# An antibody Fv against a DUF695 domain-containing protein

The target, a DUF695 domain-containing protein from Pseudomonadota: MTTRAEALGRIVRTWKDEQRILWSYVPELPSQPARDATPWLTILRWEYDGSAHEGMPTAEANQHMLMLEAALGKIERPEFCVEAYRRIGAGIREFYFYIADRDKFLDEFNNCLAEDPRYPITLKFYKDEEWSELRDLISDFKDVT

The starting antibody Fv: VH: QVQLQESGPGLVKPSETLSLTCTVSGFDASDDSWHWVRQAPGKGLEWLGVITSRGIIHYNTPFTSRLTISVDTSKNQFSLKLSSVTAADTAVYYCARHGIRRHAHWGQGTLVTVSS VL: EIVLTQSPDFQSVTPKEKVTITCRASQSLDGSLHWYQQKPDQSPKLLIKHARTSVSGIPSRFSGSGSGTDFTLTINSLEAEDAATYYCQQSEQRPNTFGQGTKLEIK

The two are predicted to dock like this:
């Protein structure tokens, strides 16, 4: 199961305290109608113990993250839930996506995870009708690697 | 309510380093981008640089060798240092915050005069 | 670097008139163009974001339009308090840049 960011994306590396952070993002905005349909920036954050692997997850944590990614892939679709970018490193895994409706997203998200283990994640929602978070990231990374 | 306050010396001698701090009060600024902008007397706005919550720093091209921007998230402060100043660096300096909520907050500005 | 060129540099206007200020970008922008108002001795204030999107608390007489390389700020029925300098700014790429400014004065 491959997200839009992994299939079509650009990868950038940055460093925090000499620990590598990998960013994966699609360097183009979707069309105006697609942006209008998905006005809520949604940030999914997973904090993990990276001390043993220079900020990267253990094999076990990574396996659970892949299960979460598979669930997210089932709800990703145009005009409902579109991944903008993701990062991993320095003890943090994050996914950034835009959604149409918070309540409908939560319903589908919880249904997709109904038989999964409980993941150590948090969600935050921000109104971002202009997709400014992705615009700013593209601008920031234009001249990096 | 988020408020930004610039602080630093109002007078700096030529060839020395101009140093300013912007202190944020109100909400947590961890997910915002932080900009420095200046305005020479009677002139337009000049963008100096940005530091994002993700640690990406950009400087405007003329300043890449002289400008340093940093942030201390534990104190909700970010700083500007501009080395080797001349009279051309006399300006009002503003800090500004752009958040993911598209909240454009500007400090009141502080005049820095470069003079012997 | 994206250069923004405003027109006119200066305009003396009568209250109640419609005013337009233009901003031309040296490269096409995907809507990341913003308008600021600055009154004497004040910080800039955001009027319009992303070319045409209203900002809360800004009078409805201010509007923005345009795409690509050509953008316009319109003030419908100018009021005396609108005497200020107006700047466009792009955030499409770093370094972000401002136009040179347009000063409006009341006759």

The site centres on the target's helical stretch from Ser132 to Lys142, which mixes acidic Glu133, Asp136 and Asp140 with hydrophobic Leu137 and Phe141. Nearby strands add Trp23, Tyr85 and Tyr126, and a loop adds Asp128 and Glu130.

All structures and binding outcomes here are computed predictions, not laboratory measurements. Numbering is sequential along each chain and follows no antibody scheme. Each mutant is compared with the parent sequence, meaning the best design so far.

## Around CDR-H2

Problem: Heavy-chain Ser53 has no steady target contact. Does the S53R mutant retain, exceed or fall short of the parent sequence's predicted binding?

Solution: It retains it, and the replacement is not kept. Arg53 forms salt bridges with target Glu133 and Asp136, but the cost of taking these charges out of water may cancel the gain.

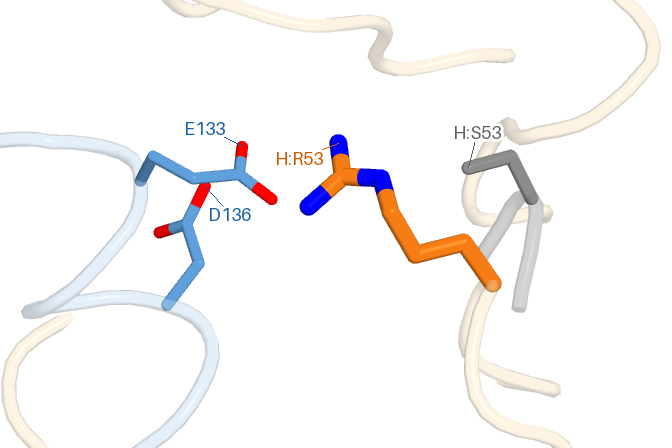
Heavy-chain S53R, with the old side chain in gray, the new one in orange, and target Glu133 and Asp136 in blue. Throughout, dashed lines are the polar contacts of just the one model drawn; the description keeps to bonds found in a majority of the models.

Problem: Heavy-chain Ile56 rests against target Phe141. Is I56K bad news for predicted binding?

Solution: Yes, it is bad news. Lys56 lies against target Asp140 instead. Heavy-chain Thr52 gains a hydrogen bond to Asp140, while heavy-chain Arg54 and His58 lose theirs to target Tyr85 and the Asp140 backbone. A charged side chain probably suits the phenylalanine ring less well than a hydrophobic one.

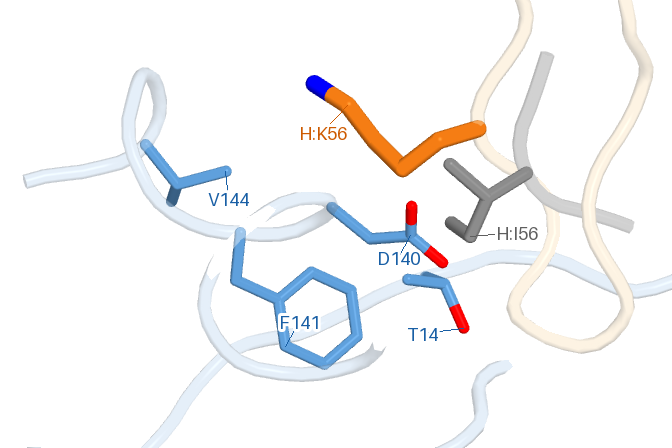
Heavy-chain I56K beside target Thr14, Asp140, Phe141 and Val144.

Problem: Neither heavy-chain Ala29, in CDR-H1, nor Gly55, in CDR-H2, steadily touches the target. With A29D and G55R together, is the mutant predicted to bind more tightly or more loosely?

Solution: Far more loosely. No reliable bound arrangement emerges, so contacts cannot explain the loss. Either replacement might distort its loop, by burying a charge or removing a flexible glycine.

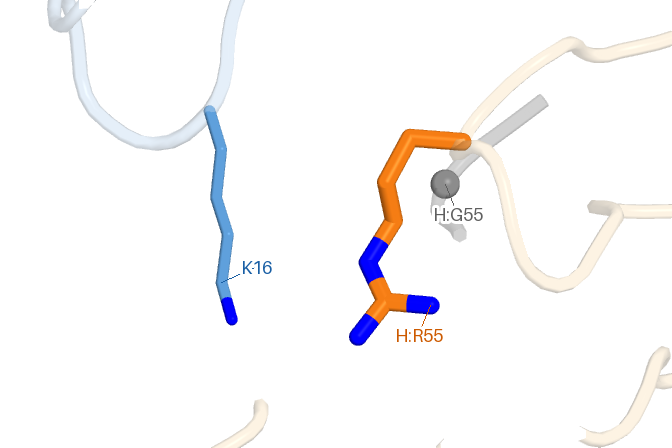
Heavy-chain G55R with target Lys16.

Problem: Heavy-chain Thr52 sits against target Asp140. Does T52H belong under stronger predicted binding, weaker, or no change?

Solution: No change, so threonine stays. His52 only grazes Asp140, while heavy-chain Ile56 reaches target Thr14 and heavy-chain Arg101 meets target Lys127, hydrogen bonding to its backbone. These shifts may offset one another.

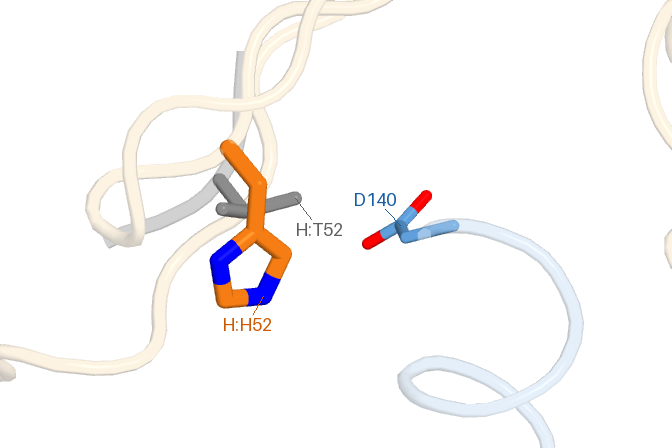
Heavy-chain T52H beside target Asp140.

Problem: Heavy-chain Arg54 lies against target Trp23, hydrogen bonds to Tyr85 and forms a salt bridge with Glu133. Light-chain Arg94, in CDR-L3, pairs with target Asp140. Does combining heavy-chain R54W and light-chain R94N retain, exceed or fall short of the parent sequence's modelled binding?

Solution: It falls far short. The antibody cannot be placed on the target with confidence. Removing positive charges that face an acidic helix is a plausible cause, though this mutant cannot separate the replacements.

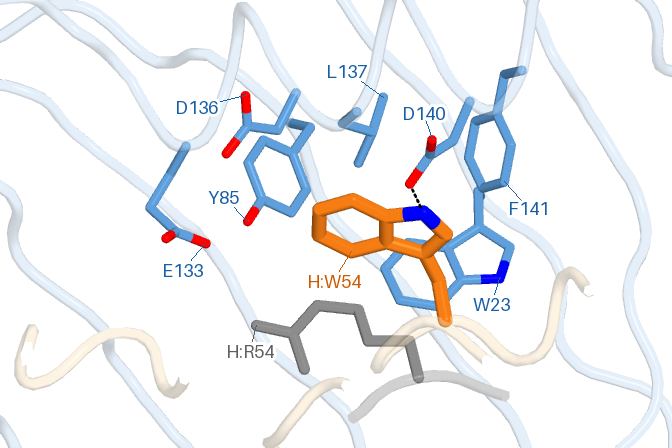
Heavy-chain R54W with target Trp23, Tyr85, Glu133 and Asp140.

Problem: Heavy-chain Arg54 contacts target Trp23, Tyr85 and Glu133, and light-chain His50, in CDR-L2, touches target Glu130 and Ser132. Is heavy-chain R54Q with light-chain H50Y bad news for expected binding?

Solution: No, neither good nor bad, and neither is kept. Gln54 nestles against target Trp23, Leu137 and Phe141, while Tyr50 keeps the histidine's partners and adds target Arg135. Broader packing may compensate for the lost salt bridge.

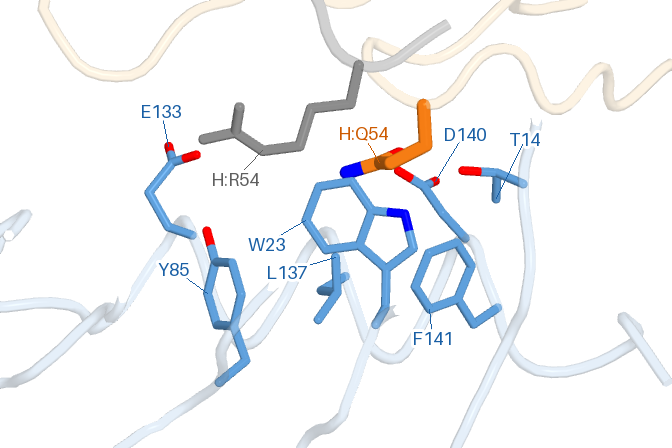
Heavy-chain R54Q among target Trp23, Leu137 and Phe141.

Problem: Heavy-chain R54W alone replaces that same partner of target Trp23, Tyr85 and Glu133. Is the predicted binding tighter or looser?

Solution: Neither, so arginine stays. Trp54 spreads across target Trp23, Asp136, Leu137, Asp140 and Phe141 and hydrogen bonds to Asp140, apparently trading charge pairing for packing. The earlier large loss therefore probably comes from light-chain R94N, alone or in combination with R54W.

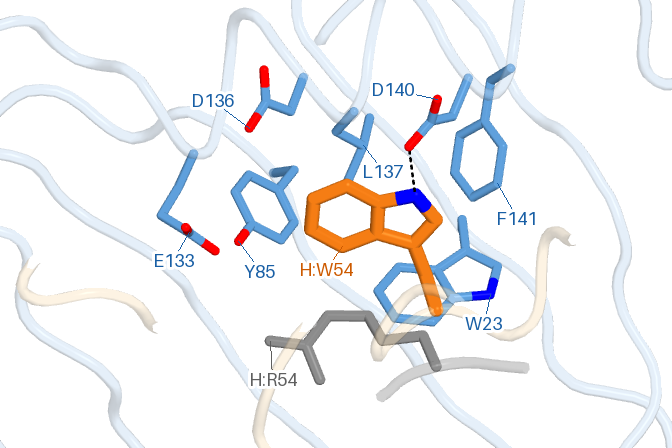
Heavy-chain R54W among target Trp23, Leu137, Asp140 and Phe141.

## Around CDR-H3 and the light-chain loops

Problem: Heavy-chain Arg101, in CDR-H3, leans on target Tyr126. Does R101P count as a stronger predicted binder, a weaker one, or no change?

Solution: A stronger one, and it becomes the parent sequence. Pro101 touches both target Tyr126 and Asp128, and heavy-chain Ile56 gains contact with target Thr14. The arginine has no salt bridge to lose, and proline may stiffen the loop in a shape that fits.

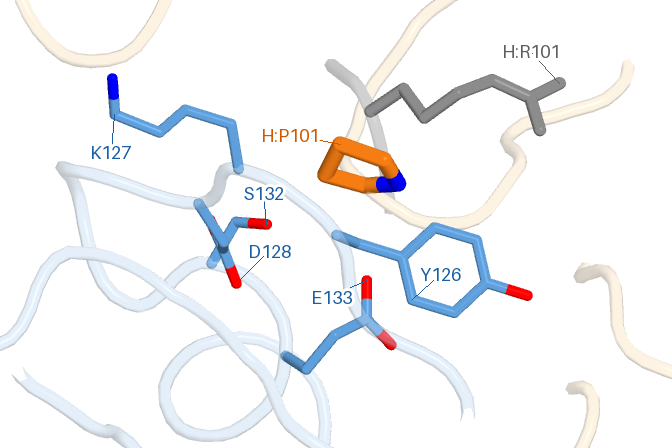
Heavy-chain R101P near target Tyr126, Lys127 and Asp128.

Problem: Light-chain Glu92, in CDR-L3, hydrogen bonds through its backbone to target Ser139. Does E92L retain, exceed or fall short of the new parent sequence's predicted binding?

Solution: It retains it, and is not carried forward. Leu92 makes the same bond, which suggests that the side chain matters little here. Heavy-chain Arg54 loses a hydrogen bond to the target Glu133 backbone without evident cost.

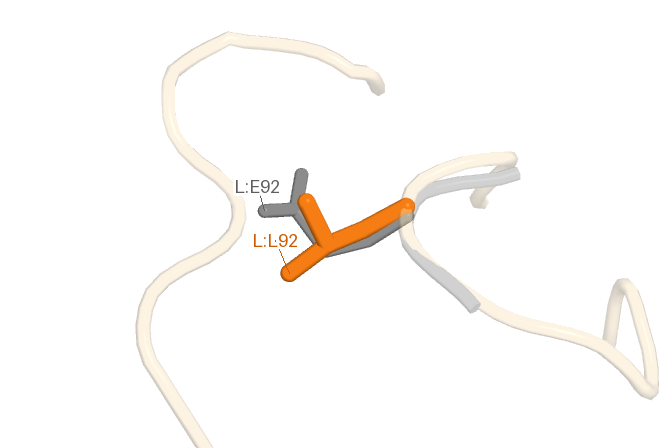
Light-chain E92L, with no target residue near enough to draw.

Problem: In this parent sequence, heavy-chain Arg54 contacts target Trp23, Tyr85, Leu137 and Phe141 and pairs with Glu133 and Asp140. Heavy-chain Pro101 touches target Tyr126 and Asp128. Is R54Y with P101L bad news for modelled binding?

Solution: Yes, it is bad news. Tyr54 keeps the hydrophobic contacts and hydrogen bonds to target Asp140 and Thr14, while Leu101 adds target Glu133. Other contacts form too, but heavy-chain Thr52 and His58 lose contacts with target Asp140, as light-chain His50 does with target Glu130. Lost proline rigidity may contribute, though neither replacement is tested alone.

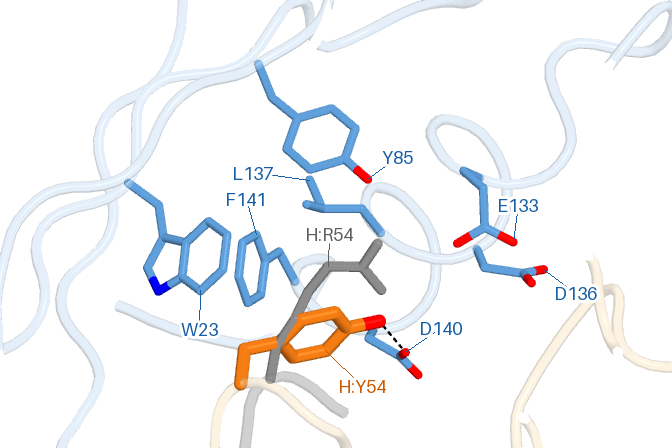
Heavy-chain R54Y among target Trp23, Leu137, Asp140 and Phe141.

Problem: Light-chain Asp30, in CDR-L1, hydrogen bonds through its backbone to target Arg135, and light-chain Thr53, in CDR-L2, hydrogen bonds to target Glu130. Is the mutant with D30L and T53I predicted to be tighter or looser?

Solution: Far looser. Leu30 keeps the backbone bond, but Ile53 loses the bond to Glu130 and merely brushes target Glu129. Heavy-chain Arg102 also loses its salt bridge with target Asp136. Hydrophobic side chains probably suit this charged patch poorly, though either replacement could be responsible.

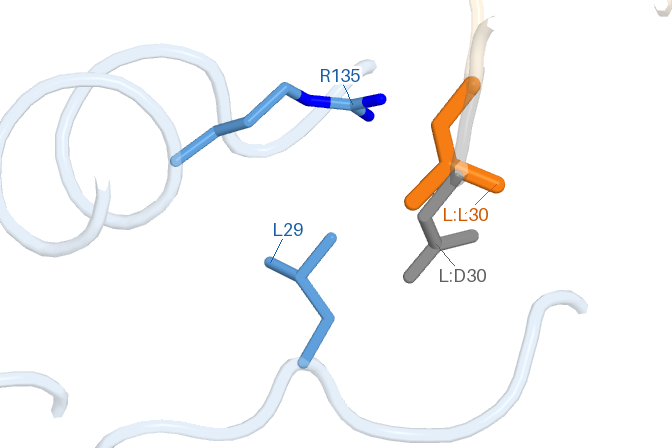
Light-chain D30L with target Leu29 and Arg135.

## Along the target helix

Problem: Heavy-chain Arg54 spans target Trp23 and Tyr85 and the helix residues Glu133, Leu137, Asp140 and Phe141. Does R54H sort as stronger, weaker or unchanged in predicted binding?

Solution: Unchanged, and the parent sequence stays. His54 touches only Trp23. The contacts do not explain why so much can be shed, unless the arginine's interactions bring little net benefit.

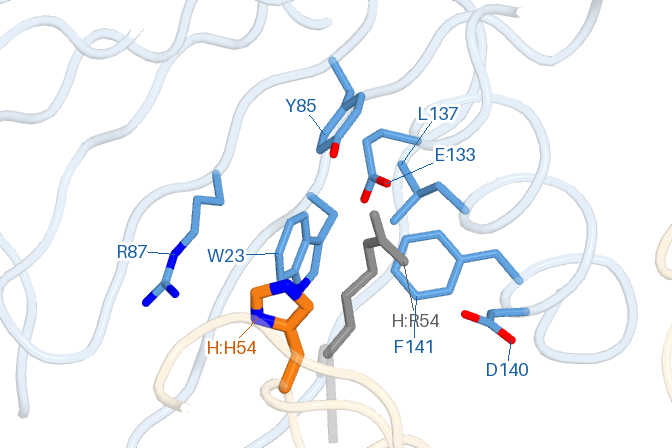
Heavy-chain R54H with target Trp23, Tyr85, Arg87 and Glu133.

Problem: Heavy-chain R54H, replacing that same arginine, now comes with light-chain D30E, at the backbone contact with target Arg135. Does the pair retain, exceed or fall short of the parent sequence's computed binding?

Solution: It retains it, and is not adopted. His54 again touches only target Trp23, Glu30 preserves the backbone bond, and heavy-chain Thr52 slips off target Asp140. Glutamate is plausibly tolerated because it conserves the negative charge near Arg135.

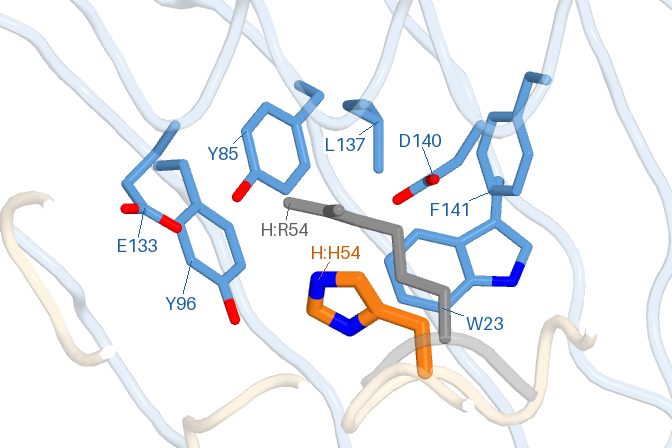
Heavy-chain R54H with target Trp23, Tyr85, Tyr96 and Asp140.

Problem: Heavy-chain Ile100, in CDR-H3, presses against target Tyr126 and Glu133. Is I100N bad news for predicted binding?

Solution: Yes, it is bad news. Asn100 leaves those partners and hydrogen bonds to target Asp136 and the Ser132 backbone. Bonds that water could equally supply probably fail to repay the lost hydrophobic packing.

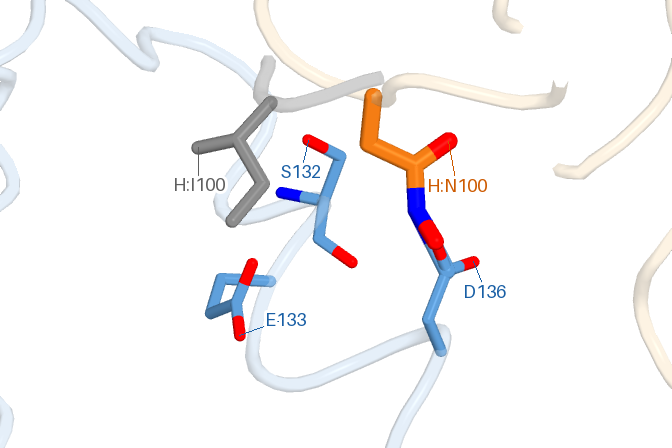
Heavy-chain I100N near target Ser132, Glu133 and Asp136, with the old binder laid onto the new pose.

Problem: Heavy-chain Ser53 has no steady target contact, while heavy-chain Arg102, in CDR-H3, forms a salt bridge with target Asp136. With S53R and R102H, is predicted binding tighter or looser?

Solution: Tighter, and both replacements are kept. Arg53 forms a salt bridge with target Glu133, the His102 backbone hydrogen bonds to target Ser132, and light-chain Arg94 gains contact with target Ser139. S53R alone makes no difference to the earlier parent sequence, so the gain may come from R102H or from the combination. The shorter histidine perhaps lets the loop settle closer to the helix.

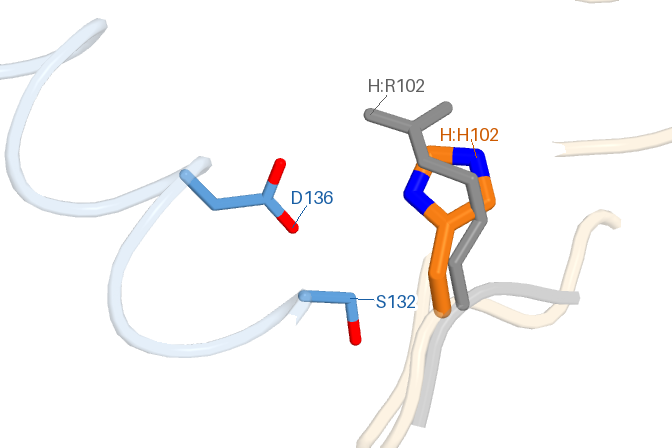
Heavy-chain R102H beside target Ser132 and Asp136.

## The whole interface

The best design overall carries heavy-chain S53R, R101P and R102H. Its predicted binding is far better than that of the starting Fv, though confidence in the modelled interface is only moderate.

Its sequence: VH: QVQLQESGPGLVKPSETLSLTCTVSGFDASDDSWHWVRQAPGKGLEWLGVITRRGIIHYNTPFTSRLTISVDTSKNQFSLKLSSVTAADTAVYYCARHGIPHHAHWGQGTLVTVSS VL: EIVLTQSPDFQSVTPKEKVTITCRASQSLDGSLHWYQQKPDQSPKLLIKHARTSVSGIPSRFSGSGSGTDFTLTINSLEAEDAATYYCQQSEQRPNTFGQGTKLEIK

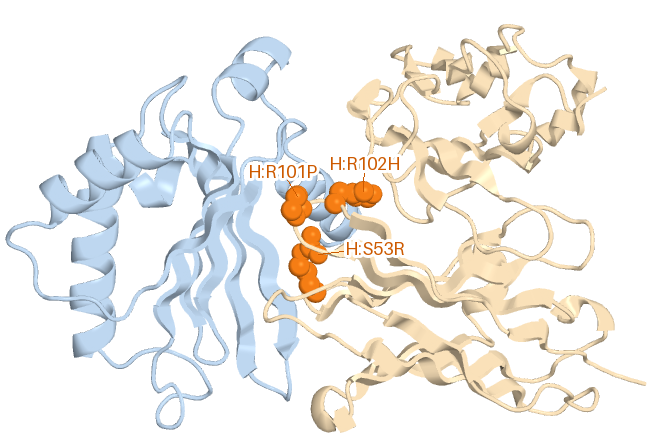
The final complex, with the target in pale blue, the binder in pale orange, and the side chains that differ from the start as orange spheres.

In the heavy chain, the predictions favor hydrophobic Ile56 against target Phe141, and Ile100 followed by a rigid Pro101 against target Tyr126. Along the acidic helix they favor heavy-chain Arg53 and His102 together and, by inference, a positive light-chain Arg94 facing target Asp140. Heavy-chain position 54 is well connected yet tolerant, accepting tryptophan or histidine without gain. Near target Arg135 and Glu130, the favored light-chain pattern is an acidic residue at 30 and a hydrogen-bonding threonine at 53.

The predictions disfavor lysine at heavy-chain 56 and asparagine at heavy-chain 100. They also disfavor heavy-chain A29D with G55R, heavy-chain R54Y with P101L, heavy-chain R54W with light-chain R94N, and light-chain D30L with T53I. An added salt bridge or hydrogen bond is not enough by itself to improve predicted binding to this target.